Target, HTH tetR-type domain-containing protein from Flammeovirga: MRPQKINDEELIKSIFQSIRSKGFDGVSIRDLEKCSGLKKASLYHRFPNGKIEMTQKVMAFVADWVSQNILSFLKDQNLDIETRLDKALENISLFYNNGEYTCLFKALSLENSYSIFDKELEKGMTNWIGAWEQFGIDKGLDPILAKENAVKVMIQIQGALTVSKVMKKNEVFTQTLKNIAQLYQL
Starting minibinder, 66 residues: MTKEEKKQAVIEEKLEEMRVVGKSIQAIAEKAAAGEGDPIQSKERLRQAVSDYGDSYKELIAALNS

In silico complex, binder last:
Amino acid sequence: MRPQKINDEELIKSIFQSIRSKGFDGVSIRDLEKCSGLKKASLYHRFPNGKIEMTQKVMAFVADWVSQNILSFLKDQNLDIETRLDKALENISLFYNNGEYTCLFKALSLENSYSIFDKELEKGMTNWIGAWEQFGIDKGLDPILAKENAVKVMIQIQGALTVSKVMKKNEVFTQTLKNIAQLYQL
Amino acid sequence: MTKEEKKQAVIEEKLEEMRVVGKSIQAIAEKAAAGEGDPIQSKERLRQAVSDYGDSYKELIAALNS
Repeated sequence: MRPQKINDEELIKSIFQSIRSKGFDGVSIRDLEKCSGLKKASLYHRFPNGKIEMTQKVMAFVADWVSQNILSFLKDQNLDIETRLDKALENISLFYNNGEYTCLFKALSLENSYSIFDKELEKGMTNWIGAWEQFGIDKGLDPILAKENAVKVMIQIQGALTVSKVMKKNEVFTQTLKNIAQLYQL
Repeated sequence: MTKEEKKQAVIEEKLEEMRVVGKSIQAIAEKAAAGEGDPIQSKERLRQAVSDYGDSYKELIAALNS
């Protein structure tokens, strides 16, 4: 039985919302008490390494979800190319709530948090780009073009999230996902 | 709750915070001294834990003076 794991997952999700909203530097222990319903002593009892440990758990949870629900579809040898893309883009839209949510790459890329989490952020981005690169290769692109397109995809997604949020226009994000399909002639 | 009972509850809460966070500070410092983990993360863990401990200490002192 895993009741502590289930409690930790619910807690990690609440912490994720706070970090996504305020960034690493902007989230205080008081904010974490509020979003979790746990007092400072309880948070440190569960997470002895404090806010950094909580943030690392959030990053690991998000990375696992992204791997299983987005990147795996791009690489799934049992799915045709069109289906891989449709499932990945659908789950990208779900993950970012149709462009309304801030990405952890952005929330943790501020100068202070970036120097703290640079290795985790780099690994995450490498995994995203690697999956899109493999998708392009499987589609039939030469390896150089596959890599270039993979980087373009991540630039477009990150840029669209920022533009959509600032302009309060989700259609910027949804059009970007359509543009990504066109990049692969799909 | 009376005013005195509320004051005592805050005192007990802050003492417990200092106990738990203090254990974390000690554990973090020992790992850092042993060269375990990423040095940048270790320094930030320690800075944050000491800050959280210090906040609890300030609140304890305020309660004792109330």

TetR-type domains are typically found in DNA-binding transcriptional regulators. The binding site combined a greasy, partly aromatic surface (target F24, I29, Y44, I52, I116 and F117) with a basic rim (target R30, K39, K40 and K51) and polar positions such as target Q56 and the backbone of P48. The binder met it with two helices. On helix 1, E17 paired with target K40 but lay near the like-charged E33, V20 and V21 packed around target Y44, and S24 hydrogen-bonded to the backbone of target P48. On helix 2, I40, Q41 and E44 lay against target I116, R45 against N49 and I52, and Q48 against K51, while D52 and S56 engaged K40. All structures and all effects on binding described here were computed, not measured. Each mutant was compared with the template, meaning the best design so far.

The first mutant, E17R+R45G, was flagged for a possible large loss of predicted affinity, and the template was kept. In the template, binder E17 formed a salt bridge with target K40, and binder R45 packed on target N49 and I52. The mutant's placement was too uncertain for new contacts to be read. An arginine at 17 would probably repel K40, and glycine removes the side chain at 45, but the two effects were not separated.

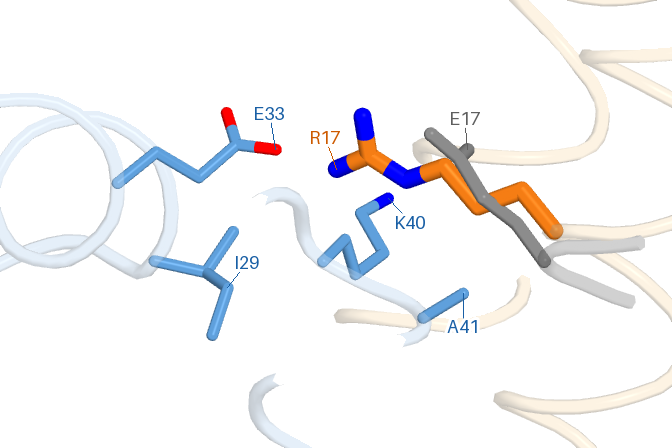
E17R, with the new side chain (orange) laid onto the earlier design's pose over the old one (gray), near target I29, E33, K40 and A41 (blue). The close-ups each come from a single predicted structure, whose polar contacts are dashed; a bond that most other predictions lack is treated as absent in the text.

As for E17V+S24R+Q48L, the binder was predicted to end up binding far worse, so the template stayed. Binder E17 had paired with target K40, S24 had bonded to the backbone of P48 and packed on Y44, and Q48 had lain on K51. No dependable pose was obtained for the mutant. Valine cannot replace the charge lost at 17, which may have contributed, although any of the three mutations could have been responsible.

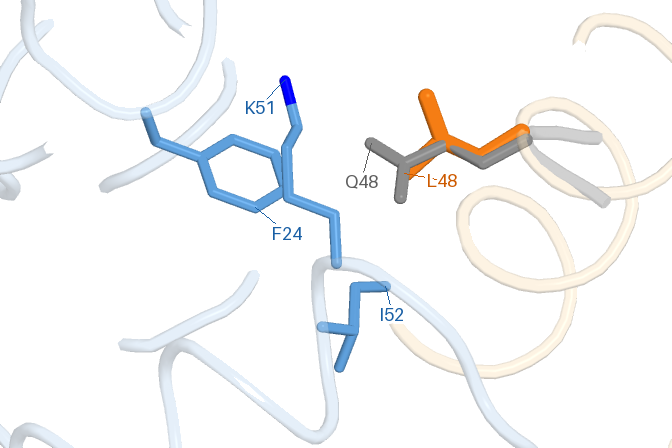
Q48L, with target F24, K51 and I52.

Grafting E13R+Q48E onto the template was predicted to loosen its grip on the target, and the template was retained. Binder E13 had only grazed target K39, and R13 held no lasting contact. At 48, glutamate kept the packing on target K51 and added a salt bridge to it. That new pairing evidently did not secure a better prediction. Placing a positive charge at 13, near a lysine, may have been unfavorable.

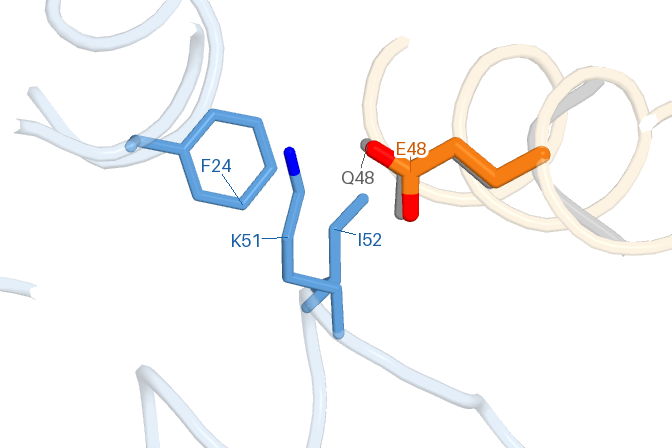
Q48E, with target F24, K51 and I52.

The interaction between the target and the E17D+E44L+Q48H mutant was predicted to benefit, and this mutant became the template. The shorter acid D17 still packed on target K40 but exchanged the salt bridge for a hydrogen bond to the backbone of A41. L44 kept I116 and lost I52, while H48 moved from K51 to the aromatic F24. Binder E13 now packed on K39, though near E33, and Q41 lost its bond to Q56. Relief of the repulsion between residue 17 and E33 may have helped, but the mutations were not tested singly.

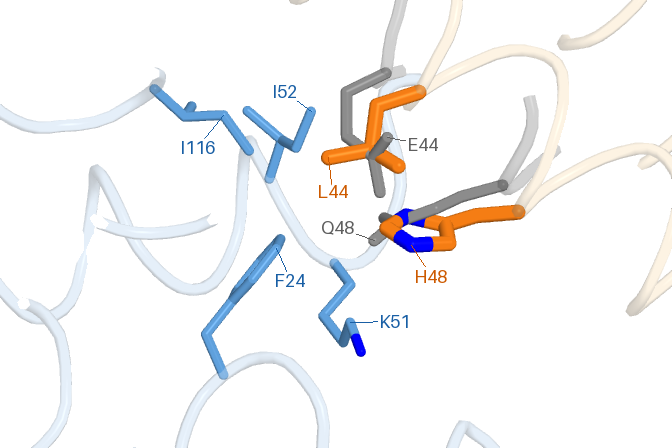
E44L and Q48H, with target F24, K51, I52 and I116.

D17R+L44I was flagged for a possible large loss of predicted affinity relative to the new template, which was not replaced. The template's D17 had packed on target K40 and bonded to the backbone of A41, and its L44 had packed on I116. The mutant gave no trustworthy pose. Arginine at 17 again set a positive charge toward K40, a plausible source of repulsion, but the contribution of L44I remained unknown.

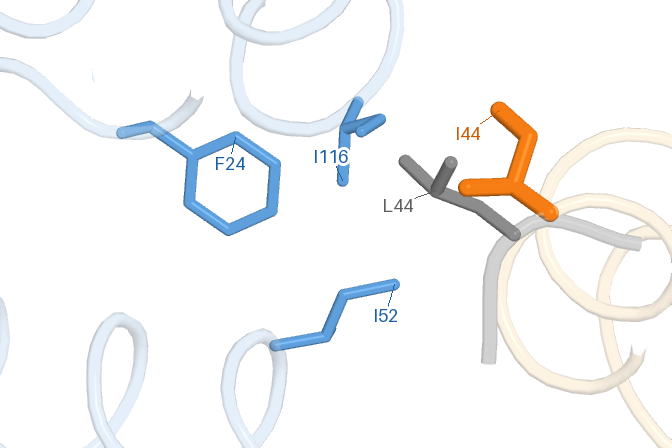
L44I, laid onto the earlier design's pose, with target F24, I52 and I116.

As for R45M+H48L, the binder was predicted to end up binding better, and the mutant became the template. M45 preserved the packing of R45 on target N49 and I52 without its charge. L48 left F24 and lay on K51 instead. Elsewhere, binder S24 packed on P48 and Q41 recovered its hydrogen bond to Q56, though it lost packing on I116. An uncharged side chain at 45 may suit its contact with I52, but the gain belonged to the pair.

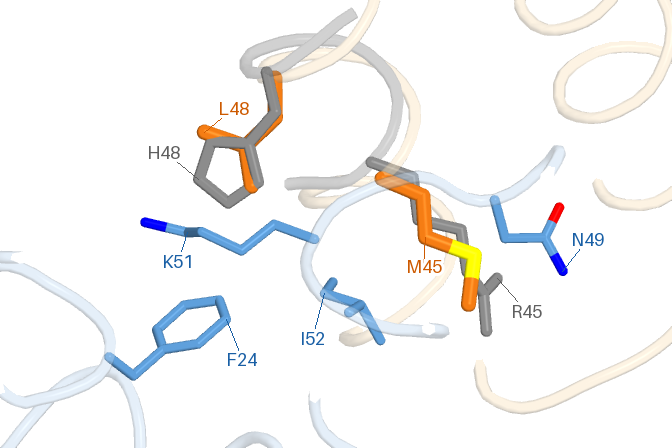
R45M and H48L, with target F24, N49, K51 and I52.

Grafting Q41V+D52W onto the template was predicted to loosen its grip on the target severely, so the template was unchanged. Binder Q41 had bonded to target Q56 and to the backbone of I116. D52 had packed on I29, K40 and Y44, bonded to Y44, and made a further hydrogen bond to K40 through its own backbone. The mutant's pose was unreliable. Neither valine nor tryptophan carries the polar group it replaced in a form that could fully substitute for it, a likely but unseparated cause.

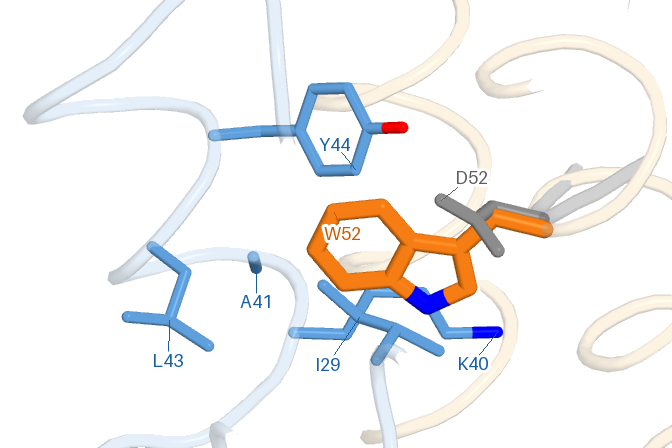
D52W, laid onto the earlier design's pose, with target I29, K40, A41, L43 and Y44.

The interaction between the target and the E30K+L44E mutant was predicted to benefit, and it became the template. Binder residue 30 had no lasting target contact before or after. Position 44 returned to the glutamate of the starting design, keeping target I52 and I116 but giving up F24. Binder I40 and Q41 both gained packing on I116, whereas S24 lost P48. These modest rearrangements did not clearly explain the improvement, nor which mutation produced it.

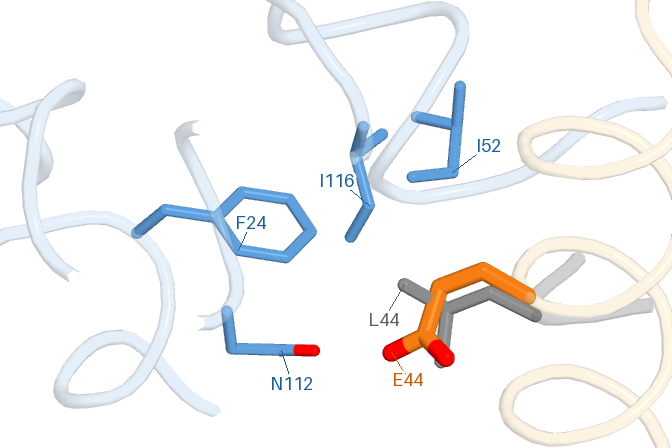
L44E, with target F24, I52, N112 and I116.

D17E+V20I was flagged as a possible no-op for predicted affinity, and the template was kept. E17 restored the salt bridge with target K40, but also the proximity to E33, and lost the bond to the backbone of A41. I20 still packed on A41 and Y44 but no longer on H45, and binder E13 lost its packing on K39. The regained salt bridge may have been offset by the renewed like-charge contact.

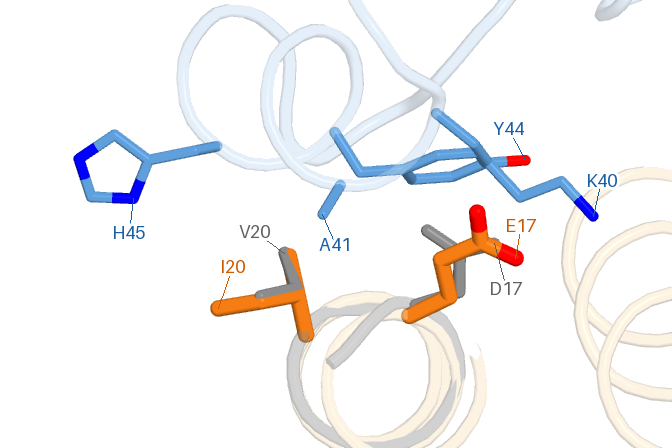
D17E and V20I, with target K40, A41, Y44 and H45.

As for Q41L+A49L, the binder was predicted to end up binding far worse, and the template remained in place. Binder Q41 had hydrogen-bonded to target Q56, E120 and the backbone of I116. L41 lost all of these and only brushed against I52, Q56 and I116. L49 kept the packing of A49 on Y44, while contacts made by S24, I40 and E44 were lost. The loss of polar partners at 41 was a probable contributor, though A49L was not tested apart from it.

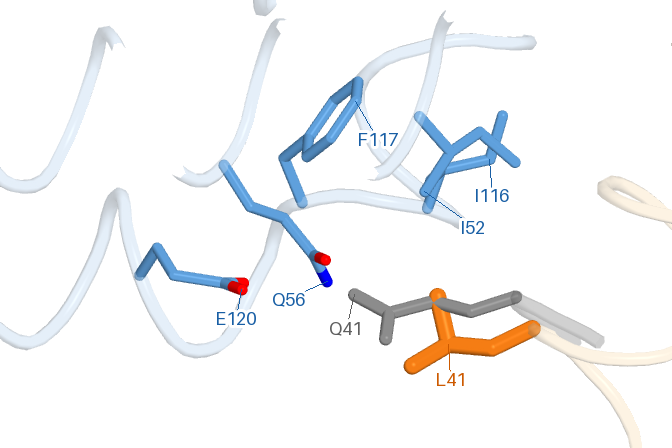
Q41L, with target I52, Q56, I116, F117 and E120.

Grafting E44V+S56Y onto the template was predicted to loosen its grip on the target by a large margin, and the template was not changed. V44 kept target I52 and I116 and added F24. Y56 replaced a hydrogen bond to K40 with packing on K40 and A41 and a bond to the backbone of A41. Binder D17, however, gave up its own bond to that backbone and turned to K39. The listed contacts, many of them gains, did not account for so large a decline.

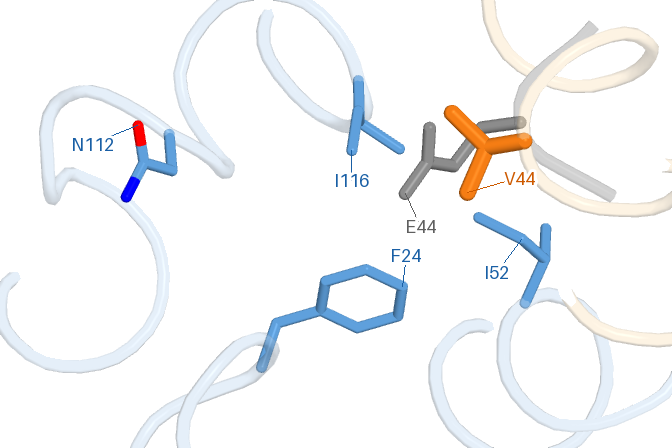
E44V, with target F24, I52, N112 and I116.

The interaction between the target and the V21I+I40L+S56E mutant was predicted to suffer, and the template was retained. I21 kept target Y44 but lost K40, and L40 moved from I116 to S115. E56 gained a salt bridge with K40, yet binder D17 and D52 both lost packing on that lysine, and D52 also lost its backbone hydrogen bond to it. The new charge pair may have come at the expense of these contacts, but the mutations were not resolved.

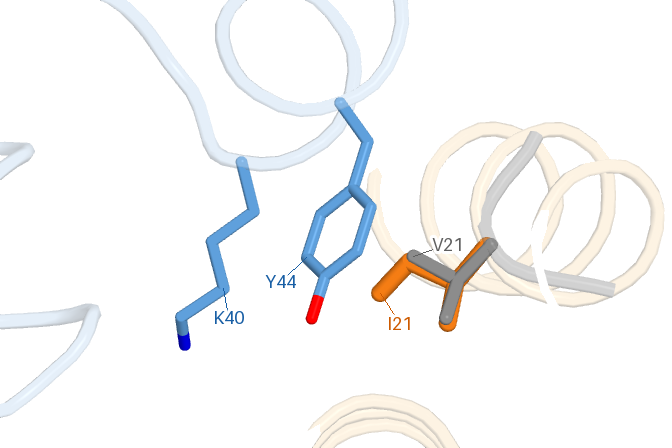
V21I, with target K40 and Y44.

I28K+L48F was flagged for a possible large loss of predicted affinity, so the template stood. K28 gained a hydrogen bond to the backbone of target P48 and packing on N49, where I28 had hardly touched either. F48 kept K51 and added F24 and I52. Against this, V20 and A49 lost Y44, and E44 lost I52. The bulk of the phenylalanine may have disturbed its neighbors, although I28K could also have contributed.

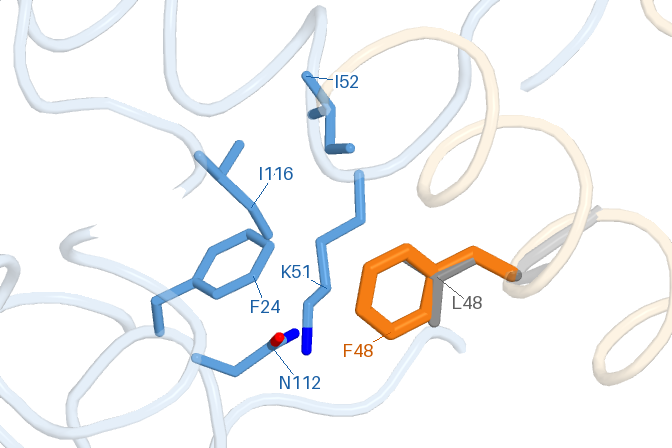
L48F, with target F24, K51, I52, N112 and I116.

As for E16L+I40M+E44R, the binder was predicted to end up binding worse, and the template was kept. L16 packed on target A41, which E16 had scarcely reached. M40 nearly lost the contact of I40 with I116. R44 retained I52 and I116 and formed a salt bridge with D25. The weaker hold of residue 40 on I116 may have mattered, but its effect could not be isolated.

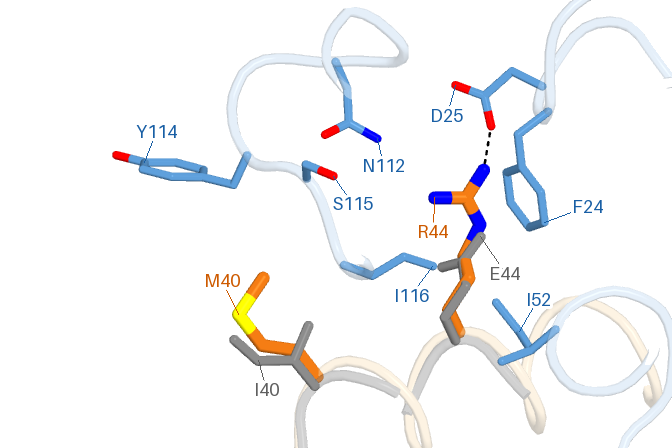
I40M and E44R, with target F24, D25, I52, N112, Y114, S115 and I116.

Grafting E16Q+L48I onto the template was predicted to leave its grip on the target essentially unchanged, and the template was not replaced. Q16, like E16, made only marginal contact with target A41. I48 kept K51 and added F24. Both leucine and isoleucine are uncharged and aliphatic, which fits the similar prediction.

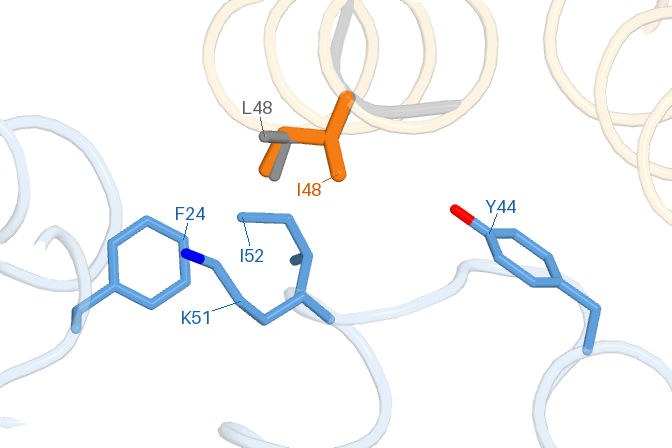
L48I, with target F24, Y44, K51 and I52.

The interaction between the target and the V21I+S24F+L48I mutant was predicted to suffer greatly, and the template was unchanged. I21 preserved the packing on target K40 and Y44, and I48 again added F24. F24 of the binder spread over Y44, P48, N49 and G50 but lost the hydrogen bond of S24 to the backbone of P48. Binder V20, I40 and Q41 also lost contacts. The nonpolar ring could not replace the serine's bond, a possible part of the cause.

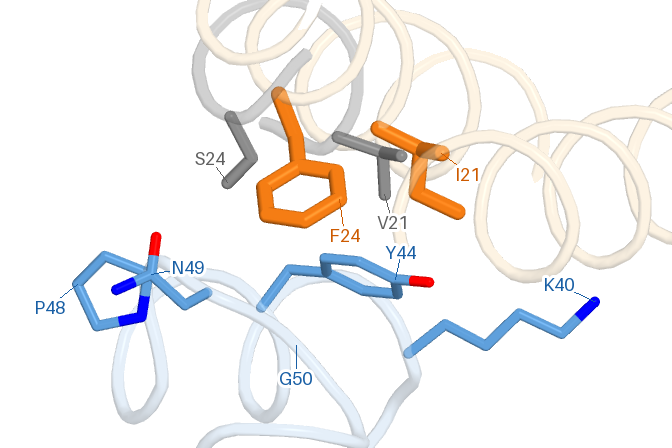
V21I and S24F, with target K40, Y44, P48, N49 and G50.

K6R+V50I+K58R was flagged as a possible no-op for predicted affinity, and the template was kept. None of the three binder positions had a lasting target contact before or after mutation. Each replacement also preserved the charge or greasy character of the original, consistent with the small effect.

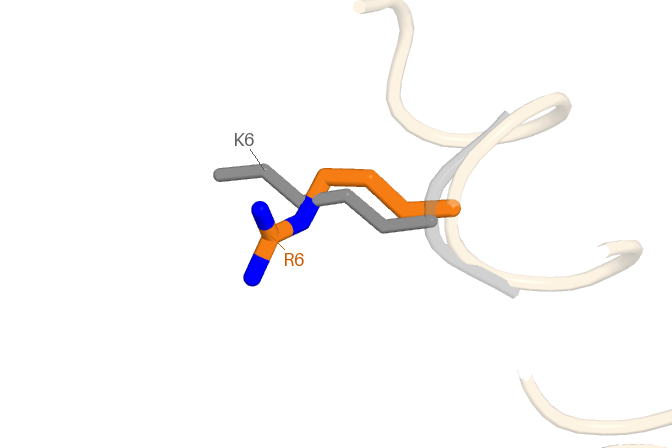
K6R, at a position with no target residue close enough to be drawn.

The best design was therefore the template established by E30K+L44E. It differed from the starting design by E17D, E30K, R45M and Q48L, and was predicted to bind far better.

Final design: MTKEEKKQAVIEEKLEDMRVVGKSIQAIAKKAAAGEGDPIQSKEMLRLAVSDYGDSYKELIAALNS

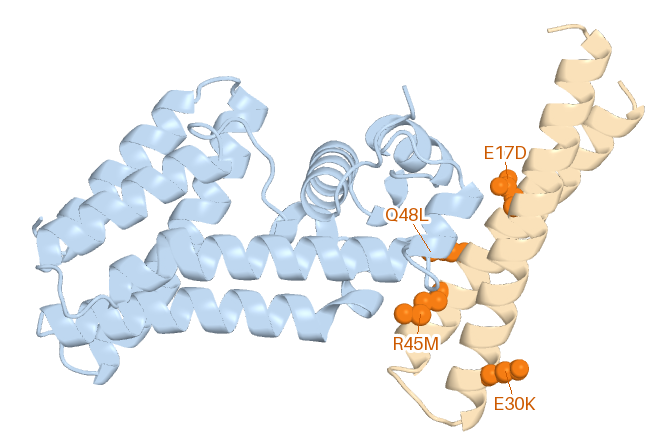
The whole final complex, with the target in pale blue, the binder in pale orange and the side chains that differ from the start as orange spheres.

The predictions favored a binder that answers this target's basic rim with acids and its greasy patch with compact nonpolar side chains, while keeping small polar groups at a few fixed points. At 17, aspartate or glutamate was tolerated beside target K40, whereas mutants carrying arginine or valine there fared far worse. Binder E13 and E59 also formed salt bridges in the final model, with target K39 and R30. Polar side chains were favored at 41, facing Q56, E120 and the backbone of I116, and at 24, facing the backbone of P48. Every mutant that replaced either glutamine 41 or serine 24 was predicted to be far worse, though always alongside other mutations. D52 is best kept for its contacts with K40 and Y44, with similar caution.

V20 and V21 suited the surface around Y44, and I40 suited I116; isoleucine at 20 appeared neutral in its pair. Methionine at 45 and leucine at 48 belonged to an improving pair, and isoleucine at 48 was neutral in one mutant, but phenylalanine there accompanied a large loss. Position 44 gave no simple rule: glutamate served in the final design, leucine appeared in an improved one, and valine, isoleucine and arginine appeared only in poorer mutants. Added contacts or salt bridges alone were not a reliable guide, since several mutants gained them and were still predicted to bind worse. What the predictions disfavored most consistently was positive charge facing K40 and the loss of polar groups that already had partners.